Sequence of the target, the ethyl tert-butyl ether degradation protein EthD from Helotiales: MASQEIVVTLLYPATEKFDMNYYLTSHMATVEKQFTPTGLTKWQVVKAAPDTGYSTVCHLWFKSKEAADECFASAGNIMADIPNYTDVKPVTIGGQVVGGN

Sequence of the starting antibody Fv: VH: EVQLQESGPSLVKPSQTLSLTCSVTGDSITFDYWSWIRKFPGNKLEYMGYILFAEMNGYHPSLKSRISITRDTSKNQYYLQLNSVTTEDTATYYCARTFSDYWGQGTSVTVSS VL: DIVLTQSPATLSVTPGDSVSLSCRASQSVSDFLHWYQQKSHESPRLLIKYANQRESGIPSRFSGSGSGTDFTLSINSVETEDFGMYFCQQSGKFPYTFGGGTKLEIK

Computed backbone of the complex, before any changes:
Amino acid sequence: MASQEIVVTLLYPATEKFDMNYYLTSHMATVEKQFTPTGLTKWQVVKAAPDTGYSTVCHLWFKSKEAADECFASAGNIMADIPNYTDVKPVTIGGQVVGGN
Amino acid sequence: EVQLQESGPSLVKPSQTLSLTCSVTGDSITFDYWSWIRKFPGNKLEYMGYILFAEMNGYHPSLKSRISITRDTSKNQYYLQLNSVTTEDTATYYCARTFSDYWGQGTSVTVSS
Amino acid sequence: DIVLTQSPATLSVTPGDSVSLSCRASQSVSDFLHWYQQKSHESPRLLIKYANQRESGIPSRFSGSGSGTDFTLSINSVETEDFGMYFCQQSGKFPYTFGGGTKLEIK
Repeated sequence: MASQEIVVTLLYPATEKFDMNYYLTSHMATVEKQFTPTGLTKWQVVKAAPDTGYSTVCHLWFKSKEAADECFASAGNIMADIPNYTDVKPVTIGGQVVGGN
Repeated sequence: EVQLQESGPSLVKPSQTLSLTCSVTGDSITFDYWSWIRKFPGNKLEYMGYILFAEMNGYHPSLKSRISITRDTSKNQYYLQLNSVTTEDTATYYCARTFSDYWGQGTSVTVSS
Repeated sequence: DIVLTQSPATLSVTPGDSVSLSCRASQSVSDFLHWYQQKSHESPRLLIKYANQRESGIPSRFSGSGSGTDFTLSINSVETEDFGMYFCQQSGKFPYTFGGGTKLEIK
């Protein structure tokens, strides 16, 4: 069964400056409030294993590519919040979900 | 320090394609909203569109059929392509990192026979 | 598209005066409203972001207020360097739009 679901994954390069409490309680709360009405269906934050080159990974599920585009068209405030929890910019990957349970 | 610099022709004939380059130093164009904005005679500003990560972009609906914003991350440059120009496309064109105070100096483009 | 209407179109003042510039949105943009200054021969300069957050390096005589549809940029004790064009811009709904501008000029 083909899915219209899209996943955007943000991988934060390893850094000594990542405020996980702020990220989970403030940043992701804003993301959820702002994106859920427009089609964010799930989010997940992973503390990456040591020696991977990354400290934190965020996965965002959207019901469609169009939903993701619409969410990010209004996400300037979310992007501007990054310096409040880290000094790095994430590497970002996105794509269509083509399988899963 | 982040710097943006527009380059391209100052004169384009009607029906041709306007192509501009924004060269960026001091920041990587792989993240954030990298935008094109134009200012018409009479001080009217128009947000033309942006390119964002993961192949996401947004184009002004009135331009969607003839605009393309692309990038080359190896050169740290992004581009505007506006097809089928008319004299109404005469403007000063700016590249900018949206939601911050980083703008290029602007480049004046005249569309004329 | 969300239309931003700025008033007045021109505001003539003497240095030292305090002024208020209005920006009204055709529908709510929440606090996603930004103010720019553009002087002759310069690129736009961000003054206020998200209705009331002064950008780093902007003098404290500039302040912003409002939410939803009605927004104000205030300049306390205008200085000669403040003359020029002022634009509001919304980012609440794409396409992002600019107001028509207010020209602040010497009386």

The site on EthD has a helical part and a strand part. The helical part runs from the acidic Asp69 and Glu70, past Phe72, Ala73, Gly76 and Asn77, to Met79, Ala80 and Ile82. The strands contribute Val8, Leu10, Thr92, Ile93 and Gly94, and a loop adds Lys89 and Pro90.

In the starting complex, VH Phe31, Tyr33, Leu52 and Phe53 gather around target Phe72 and Met79, while VH Asp27 and Asp32 form salt bridges with target Lys89. VL meets the helical part at target Ala73 and Asn77. Antibody residues are labelled VH or VL and numbered sequentially along each chain. All structures are computer models, and every effect on binding is a prediction drawn from them rather than a measurement. Each step is compared with the parent sequence, meaning the best design up to that point.

## Step 1: VH position 54

VH Ala54 to Leu, in CDR-H2, improves predicted binding. The alanine only grazes target Thr92 and Gly94, whereas leucine packs against target Val8, Thr92 and Ile93. The longer aliphatic side chain probably covers strand surface that a methyl group cannot reach. This variant becomes the parent sequence.

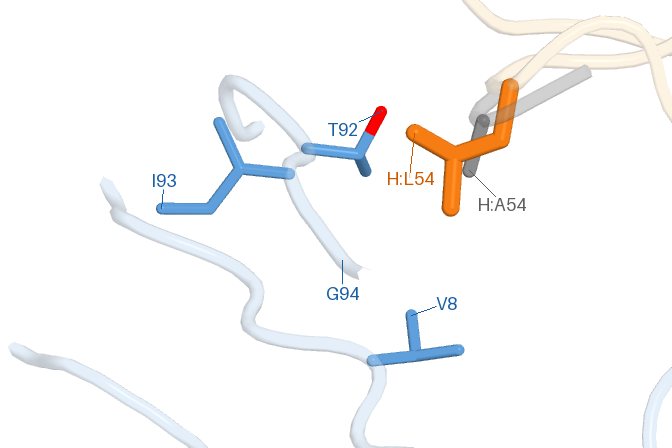
VH Ala54 to Leu, with the old side chain in gray, the new one in orange, and target Val8, Thr92, Ile93 and Gly94 in blue. In every panel, a dashed line is a polar contact in that particular model; the description keeps to bonds found in a majority of the models.

## Step 2: VH position 99 and VL position 91

Combining VH Phe99 to Ser in CDR-H3 with VL Ser91 to Tyr in CDR-L3 reduces predicted binding. The phenylalanine lies against target Gly76, and the serine replacing it has no lasting contact. VL position 91 exchanges a marginal contact with target Ser74 for packing on Gly76. One ring thus replaces another over the glycine, but either substitution could be responsible for the loss, and neither is kept.

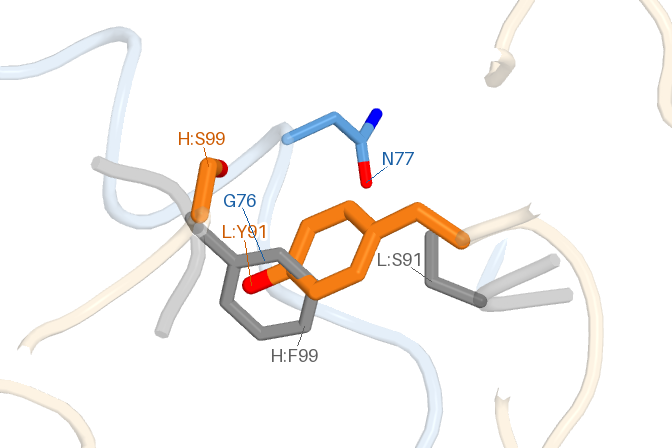
VH Phe99 to Ser and VL Ser91 to Tyr, near target Gly76 and Asn77.

## Step 3: VL position 29

With VL Val29 to Ile, in CDR-L1, predicted binding is essentially unchanged. Neither side chain engages the target consistently, so the extra carbon appears to add nothing to the interface. Valine stays.

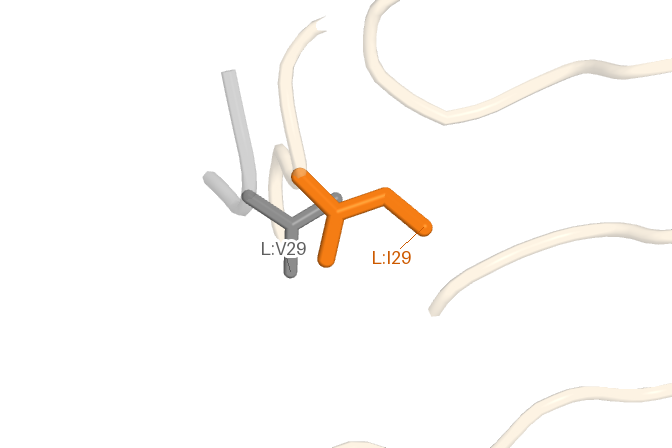
VL Val29 to Ile, with no target residue near enough to show.

## Step 4: VH position 53 and VL position 96

VH Phe53 to Gln in CDR-H2, together with VL Tyr96 to Arg in CDR-L3, greatly reduces predicted binding. In the parent sequence, the phenylalanine packs against target Phe72, Met79 and Thr92, and the tyrosine rests on target Ala73 and hydrogen-bonds to its backbone. The variant cannot be placed reliably on the target, so its contacts are unknown. Exchanging two rings for flexible polar side chains plausibly removes important packing, and the pair is discarded.

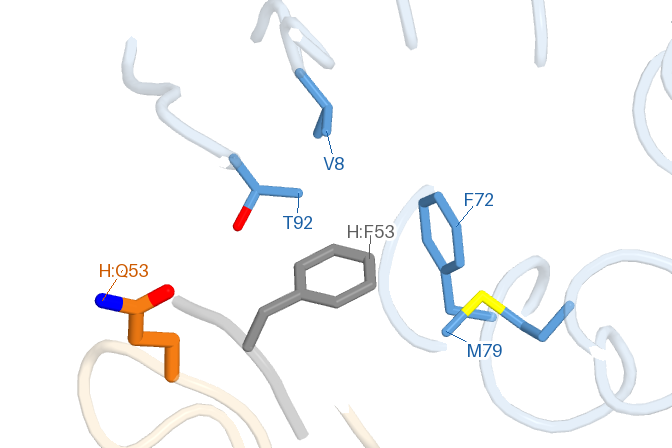
VH Phe53 to Gln, with the variant overlaid on the parent pose beside target Val8, Phe72, Met79 and Thr92.

## Step 5: VH positions 57 and 58

The CDR-H2 substitutions VH Asn57 to Thr and VH Gly58 to Arg improve predicted binding. Position 57 has no regular target contact before or after. At position 58, where glycine had none either, arginine forms a salt bridge with target Glu70. Nearby, VH Met56 gains packing on target Asp69, while VH Tyr50 and VL Phe94 lose theirs on target Ala73. The new charge pair is the likeliest source of the gain, although it is not tested alone. Both substitutions enter the parent sequence.

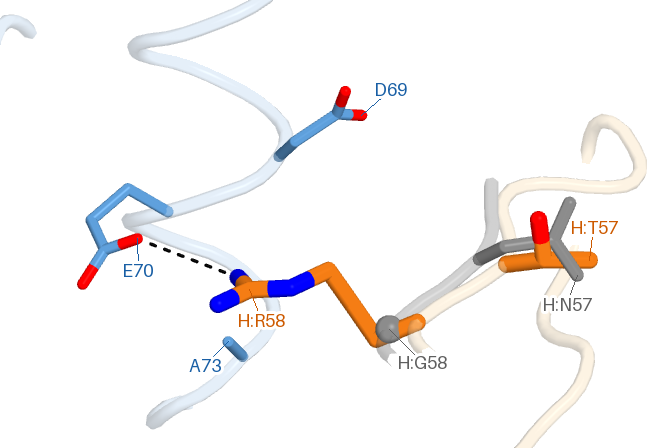
VH Asn57 to Thr and VH Gly58 to Arg, with target Asp69, Glu70 and Ala73.

## Step 6: VH position 54

VH Leu54 to His reduces predicted binding. Histidine keeps the packing on target Thr92 and Ile93 and adds hydrogen bonds to the Thr92 side chain and the backbone from Thr92 to Gly94, but it loses target Val8. VH Tyr50 also gains packing and a backbone hydrogen bond at target Ala73. The added bonds may not repay the cost of stripping water from polar groups and giving up a hydrophobic contact. Leucine is retained.

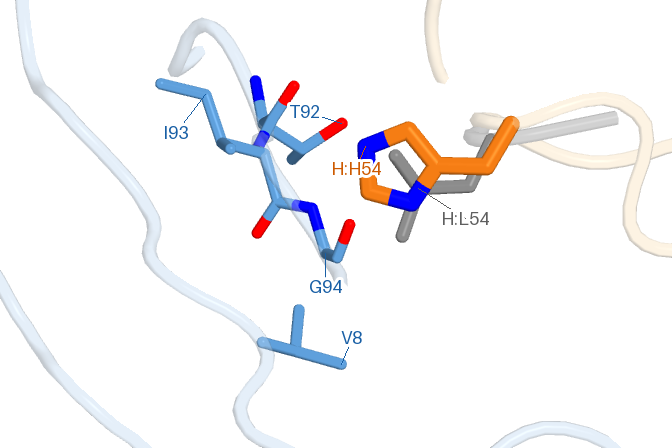
VH Leu54 to His, beside target Val8, Thr92, Ile93 and Gly94.

## Step 7: VH position 100

VH Ser100 to Asp, in CDR-H3, leaves predicted binding about the same. Neither residue makes a persistent contact, so the added negative charge has no evident partner on the target. The substitution is not adopted.

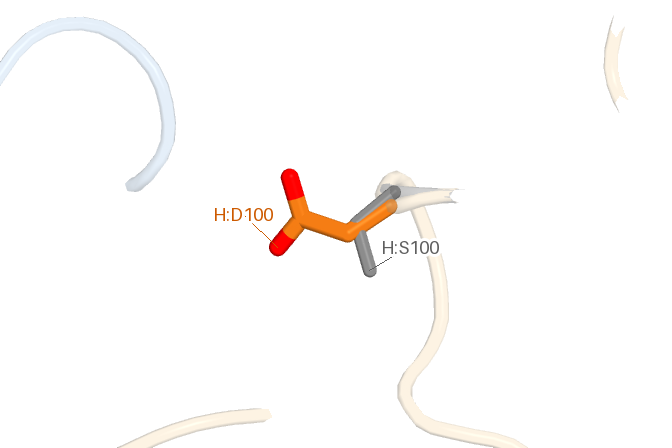
VH Ser100 to Asp, with no target residue within drawing range.

## Step 8: VH positions 31 and 53

When VH Phe31 to Met in CDR-H1 is paired with VH Phe53 to Leu, predicted binding is reduced. Methionine still meets target Met79, Lys89 and Pro90 but no longer reaches Ile82 or Thr92. Leucine keeps the contacts with target Phe72, Met79 and Thr92. VH Tyr33 gains backbone hydrogen bonds to target Ala75 and Gly76 and packs on the latter, while packing is lost between VH Met56 and target Asp69 and between VL Tyr96 and target Ala73. The smaller side chains probably fill this hydrophobic patch less completely, though their effects cannot be separated. Both phenylalanines stay.

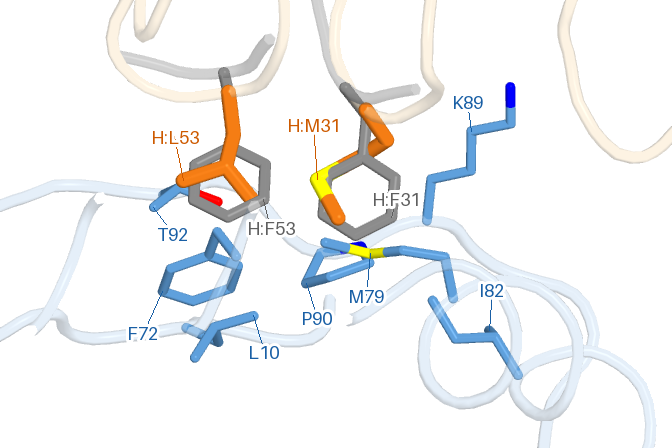
VH Phe31 to Met and VH Phe53 to Leu, among target Leu10, Phe72, Met79, Ile82, Lys89, Pro90 and Thr92.

## Step 9: VH position 99

VH Phe99 to Leu has no clear effect on predicted binding. Packing on target Gly76 gives way to a glancing contact with target Ala80, and VH Tyr50 settles against target Ala73. The ring therefore seems dispensable, at least when another hydrophobic side chain replaces it. The parent sequence keeps phenylalanine.

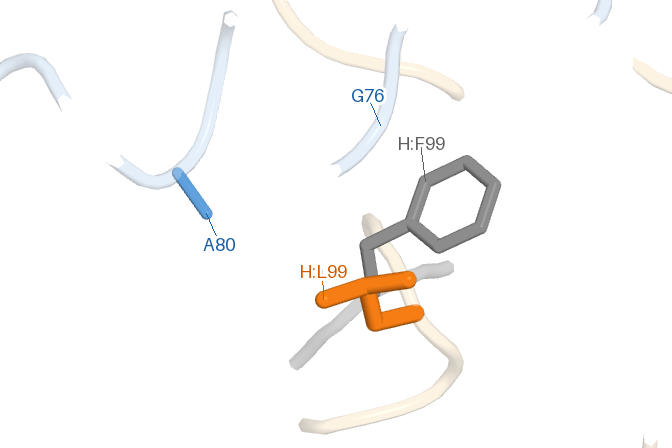
VH Phe99 to Leu, near target Gly76 and Ala80.

## Step 10: VL position 30

After VL Ser30 to Asp, in CDR-L1, predicted binding is effectively unchanged. Neither residue holds a contact with the target. Packing between VH Tyr50 and target Ala73 again appears without a benefit, and the variant is set aside.

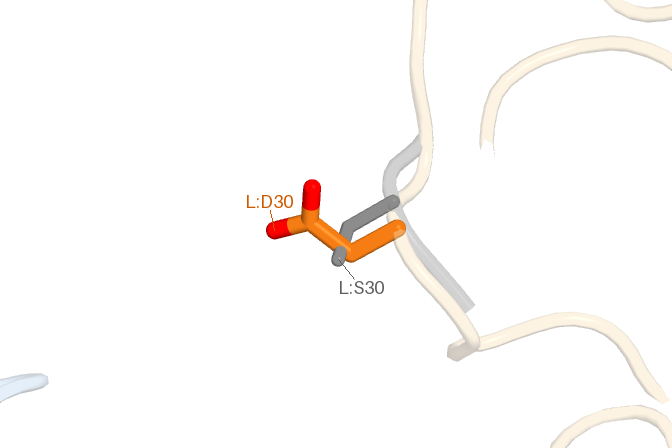
VL Ser30 to Asp, with no target residue close enough to appear.

## Step 11: VH position 53

VH Phe53 to Tyr sharply reduces predicted binding. The contacts do not explain this: both rings pack against target Phe72, Met79 and Thr92, and VH Tyr50, Leu52 and Leu54 even gain contacts with target Ala73, Met79 and Gly94, respectively. One possibility is that the added hydroxyl is poorly accommodated in such nonpolar surroundings. Phenylalanine is retained.

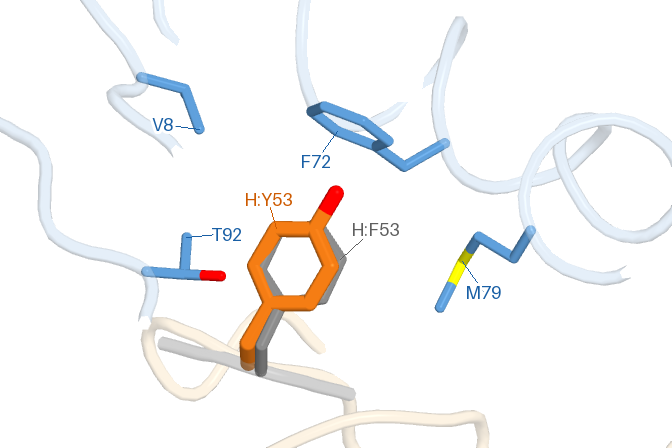
VH Phe53 to Tyr, with target Val8, Phe72, Met79 and Thr92.

## Step 12: VL positions 52 and 53

VL Asn52 to Thr and VL Gln53 to Thr, both in CDR-L2, leave predicted binding largely unchanged. Neither position has a stable target contact before or after. VH Tyr50 and Arg58 gain packing on target Ala73 with no apparent advantage, and the pair is not carried forward.

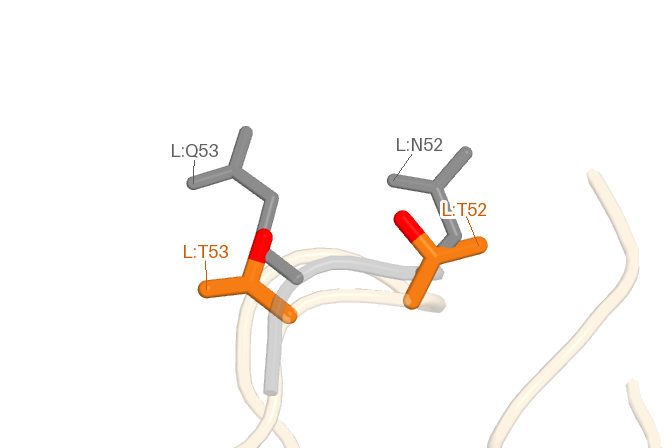
VL Asn52 to Thr and VL Gln53 to Thr, with no target residue near enough to draw.

## Step 13: VH position 50

With VH Tyr50 to Asn, in CDR-H2, predicted binding is greatly reduced. The tyrosine only brushes target Asp69, Phe72 and Ala73 in the parent sequence, yet the variant yields no dependable model of the complex. Such light contacts do not account for so large a loss. The ring may instead support neighbouring binding residues or the junction of VH and VL. Tyrosine stays.

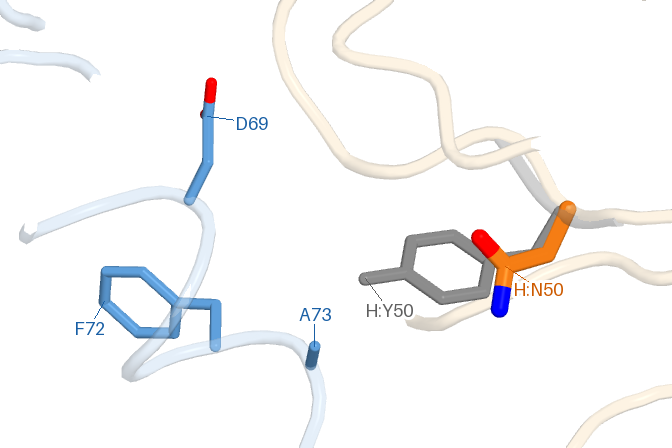
VH Tyr50 to Asn, superimposed on the parent pose with target Asp69, Phe72 and Ala73.

## Step 14: VH positions 33 and 50

VH Tyr33 to Phe in CDR-H1, combined with VH Tyr50 to Arg, strongly reduces predicted binding. VH Tyr33 ordinarily packs on target Phe72 and Met79 and hydrogen-bonds to the Phe72 backbone. Phenylalanine lacks the hydroxyl for such a bond, and arginine removes the ring at position 50. The variant has no trustworthy binding orientation from which to read new contacts, and it is discarded.

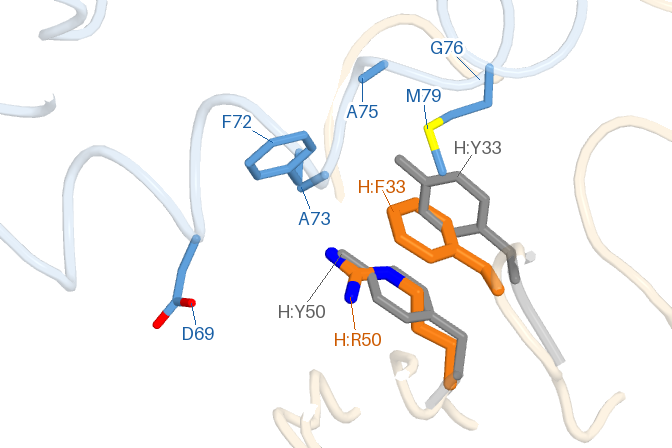
VH Tyr33 to Phe and VH Tyr50 to Arg, overlaid on the parent pose with target Asp69, Phe72, Ala73, Ala75, Gly76 and Met79.

## Step 15: VH position 54 and VL position 54

Pairing VH Leu54 to Pro with VL Arg54 to Leu in CDR-L2 reduces predicted binding by a large margin. Proline gives up the packing on target Val8, Thr92 and Ile93, and the adjacent VH Phe53 loses target Met79, although VH Arg58 gains packing on target Asp69. The VL position has no regular target contact in either form. Proline is the more likely cause, since it is short and may distort CDR-H2, but it is not tested alone. Neither substitution is kept.

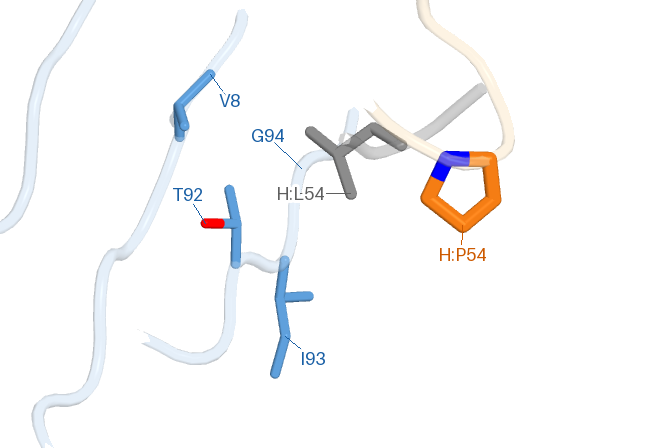
VH Leu54 to Pro, beside target Val8, Thr92, Ile93 and Gly94.

## Step 16: VH positions 33 and 50

VH Tyr33 to Phe, this time with VH Tyr50 to Ala, greatly reduces predicted binding. The variant lacks both the hydroxyl that bonds to target Phe72 and the ring beside target Ala73, and its placement is uncertain. Because a substitution at VH position 50 alone suffices for a large loss in step 13, the cost of removing the hydroxyl remains unknown. The parent sequence stands.

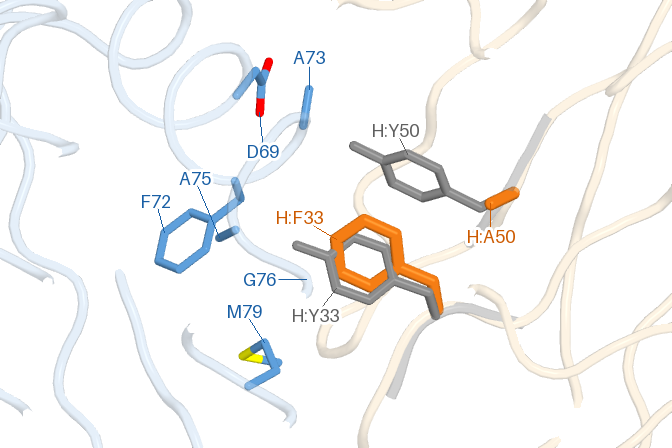
VH Tyr33 to Phe and VH Tyr50 to Ala, superimposed on the parent pose with target Asp69, Phe72, Ala73, Ala75, Gly76 and Met79.

## Step 17: VL positions 50 and 92

With VL Tyr50 to Phe in CDR-L2 and VL Gly92 to Lys in CDR-L3, predicted binding is improved. The tyrosine packs on target Asn77 and hydrogen-bonds to its backbone. Phenylalanine forgoes that bond but lies across target Gly76, Asn77 and Ala80. VL position 92 only skims target Ser74 in either form, and VH Leu54 gains packing on target Gly94. Broader nonpolar coverage of the helix is a plausible explanation, although the lysine may also contribute. Both substitutions join the parent sequence.

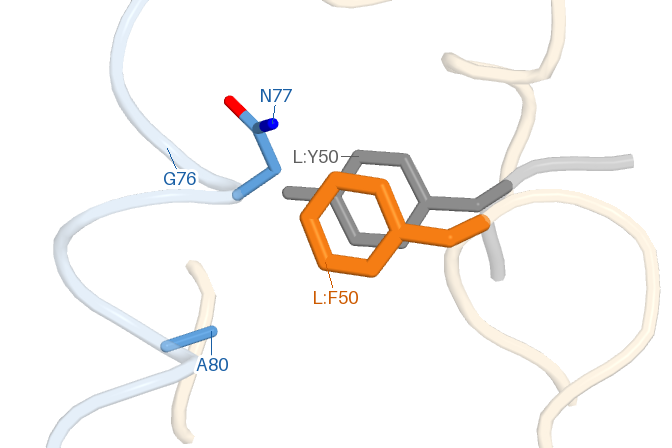
VL Tyr50 to Phe, with target Gly76, Asn77 and Ala80.

## Step 18: VH positions 31 and 33

VH Phe31 to Trp together with VH Tyr33 to Ile severely reduces predicted binding. In the parent sequence, the phenylalanine sits among target Leu10, Met79, Ile82, Lys89 and Pro90. The tyrosine packs on target Phe72, Ala75 and Met79 and bonds to the Phe72 backbone. No reliable complex emerges for the variant. Tryptophan may be too large for its site, and isoleucine offers neither a ring nor a hydroxyl, so either could be responsible. The pair is discarded.

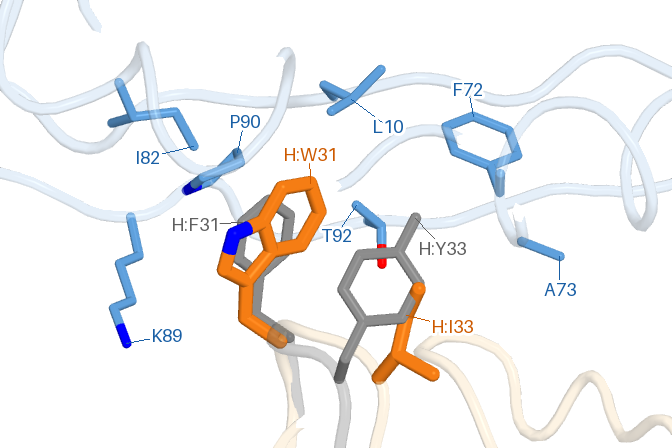
VH Phe31 to Trp and VH Tyr33 to Ile, overlaid on the parent pose with target Leu10, Phe72, Ala73, Ile82, Lys89, Pro90 and Thr92.

## Final design and preferences of the site

The best design is the parent sequence established in step 17: VH: EVQLQESGPSLVKPSQTLSLTCSVTGDSITFDYWSWIRKFPGNKLEYMGYILFLEMTRYHPSLKSRISITRDTSKNQYYLQLNSVTTEDTATYYCARTFSDYWGQGTSVTVSS VL: DIVLTQSPATLSVTPGDSVSLSCRASQSVSDFLHWYQQKSHESPRLLIKFANQRESGIPSRFSGSGSGTDFTLSINSVETEDFGMYFCQQSKKFPYTFGGGTKLEIK

It carries VH Ala54 to Leu, VH Asn57 to Thr, VH Gly58 to Arg, VL Tyr50 to Phe and VL Gly92 to Lys. Its predicted binding is greatly improved over that of the starting Fv, and its interface is modelled with confidence.

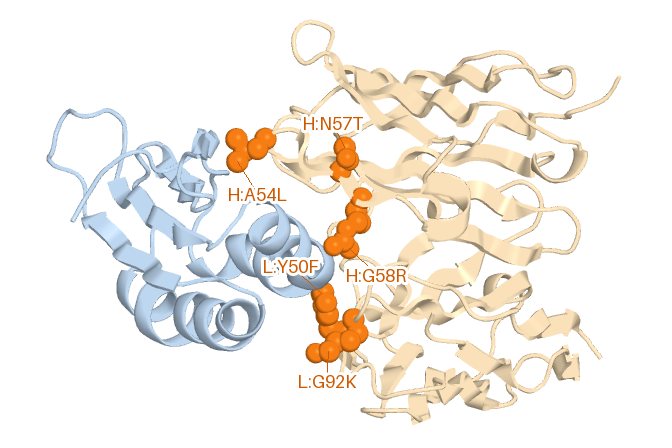
The whole final complex, with the target in pale blue, the Fv in pale orange, and side chains that differ from the start as orange spheres.

The predictions favor an aromatic core around target Phe72 and Met79, built from VH Phe31, Tyr33 and Phe53, with VH Tyr50 and VL Tyr96 hydrogen-bonding to the backbone of target Ala73. Single substitutions support phenylalanine at VH position 53 and tyrosine at VH position 50, whereas the evidence for the other rings comes from paired changes.

Around this core, the models prefer leucine at VH position 54, a nonpolar side chain long enough to reach target Val8. They also favor the pairs that place VH Arg58 opposite target Glu70 and VL Phe50 over target Gly76, Asn77 and Ala80. VH Asp27 and Asp32 retain their salt bridges to target Lys89, though neither is varied. VH position 99 accepts leucine as well as phenylalanine, and steps confined to positions without target contacts make little difference.

The predictions argue against a hydroxyl on the ring at VH position 53, against alanine, histidine and probably proline at VH position 54, and against replacing the core rings, including VH Tyr50 despite its modest contacts. Additional modelled hydrogen bonds do not by themselves improve predicted binding at this site, which appears to reward well-fitted nonpolar packing with complementary charges at its edges.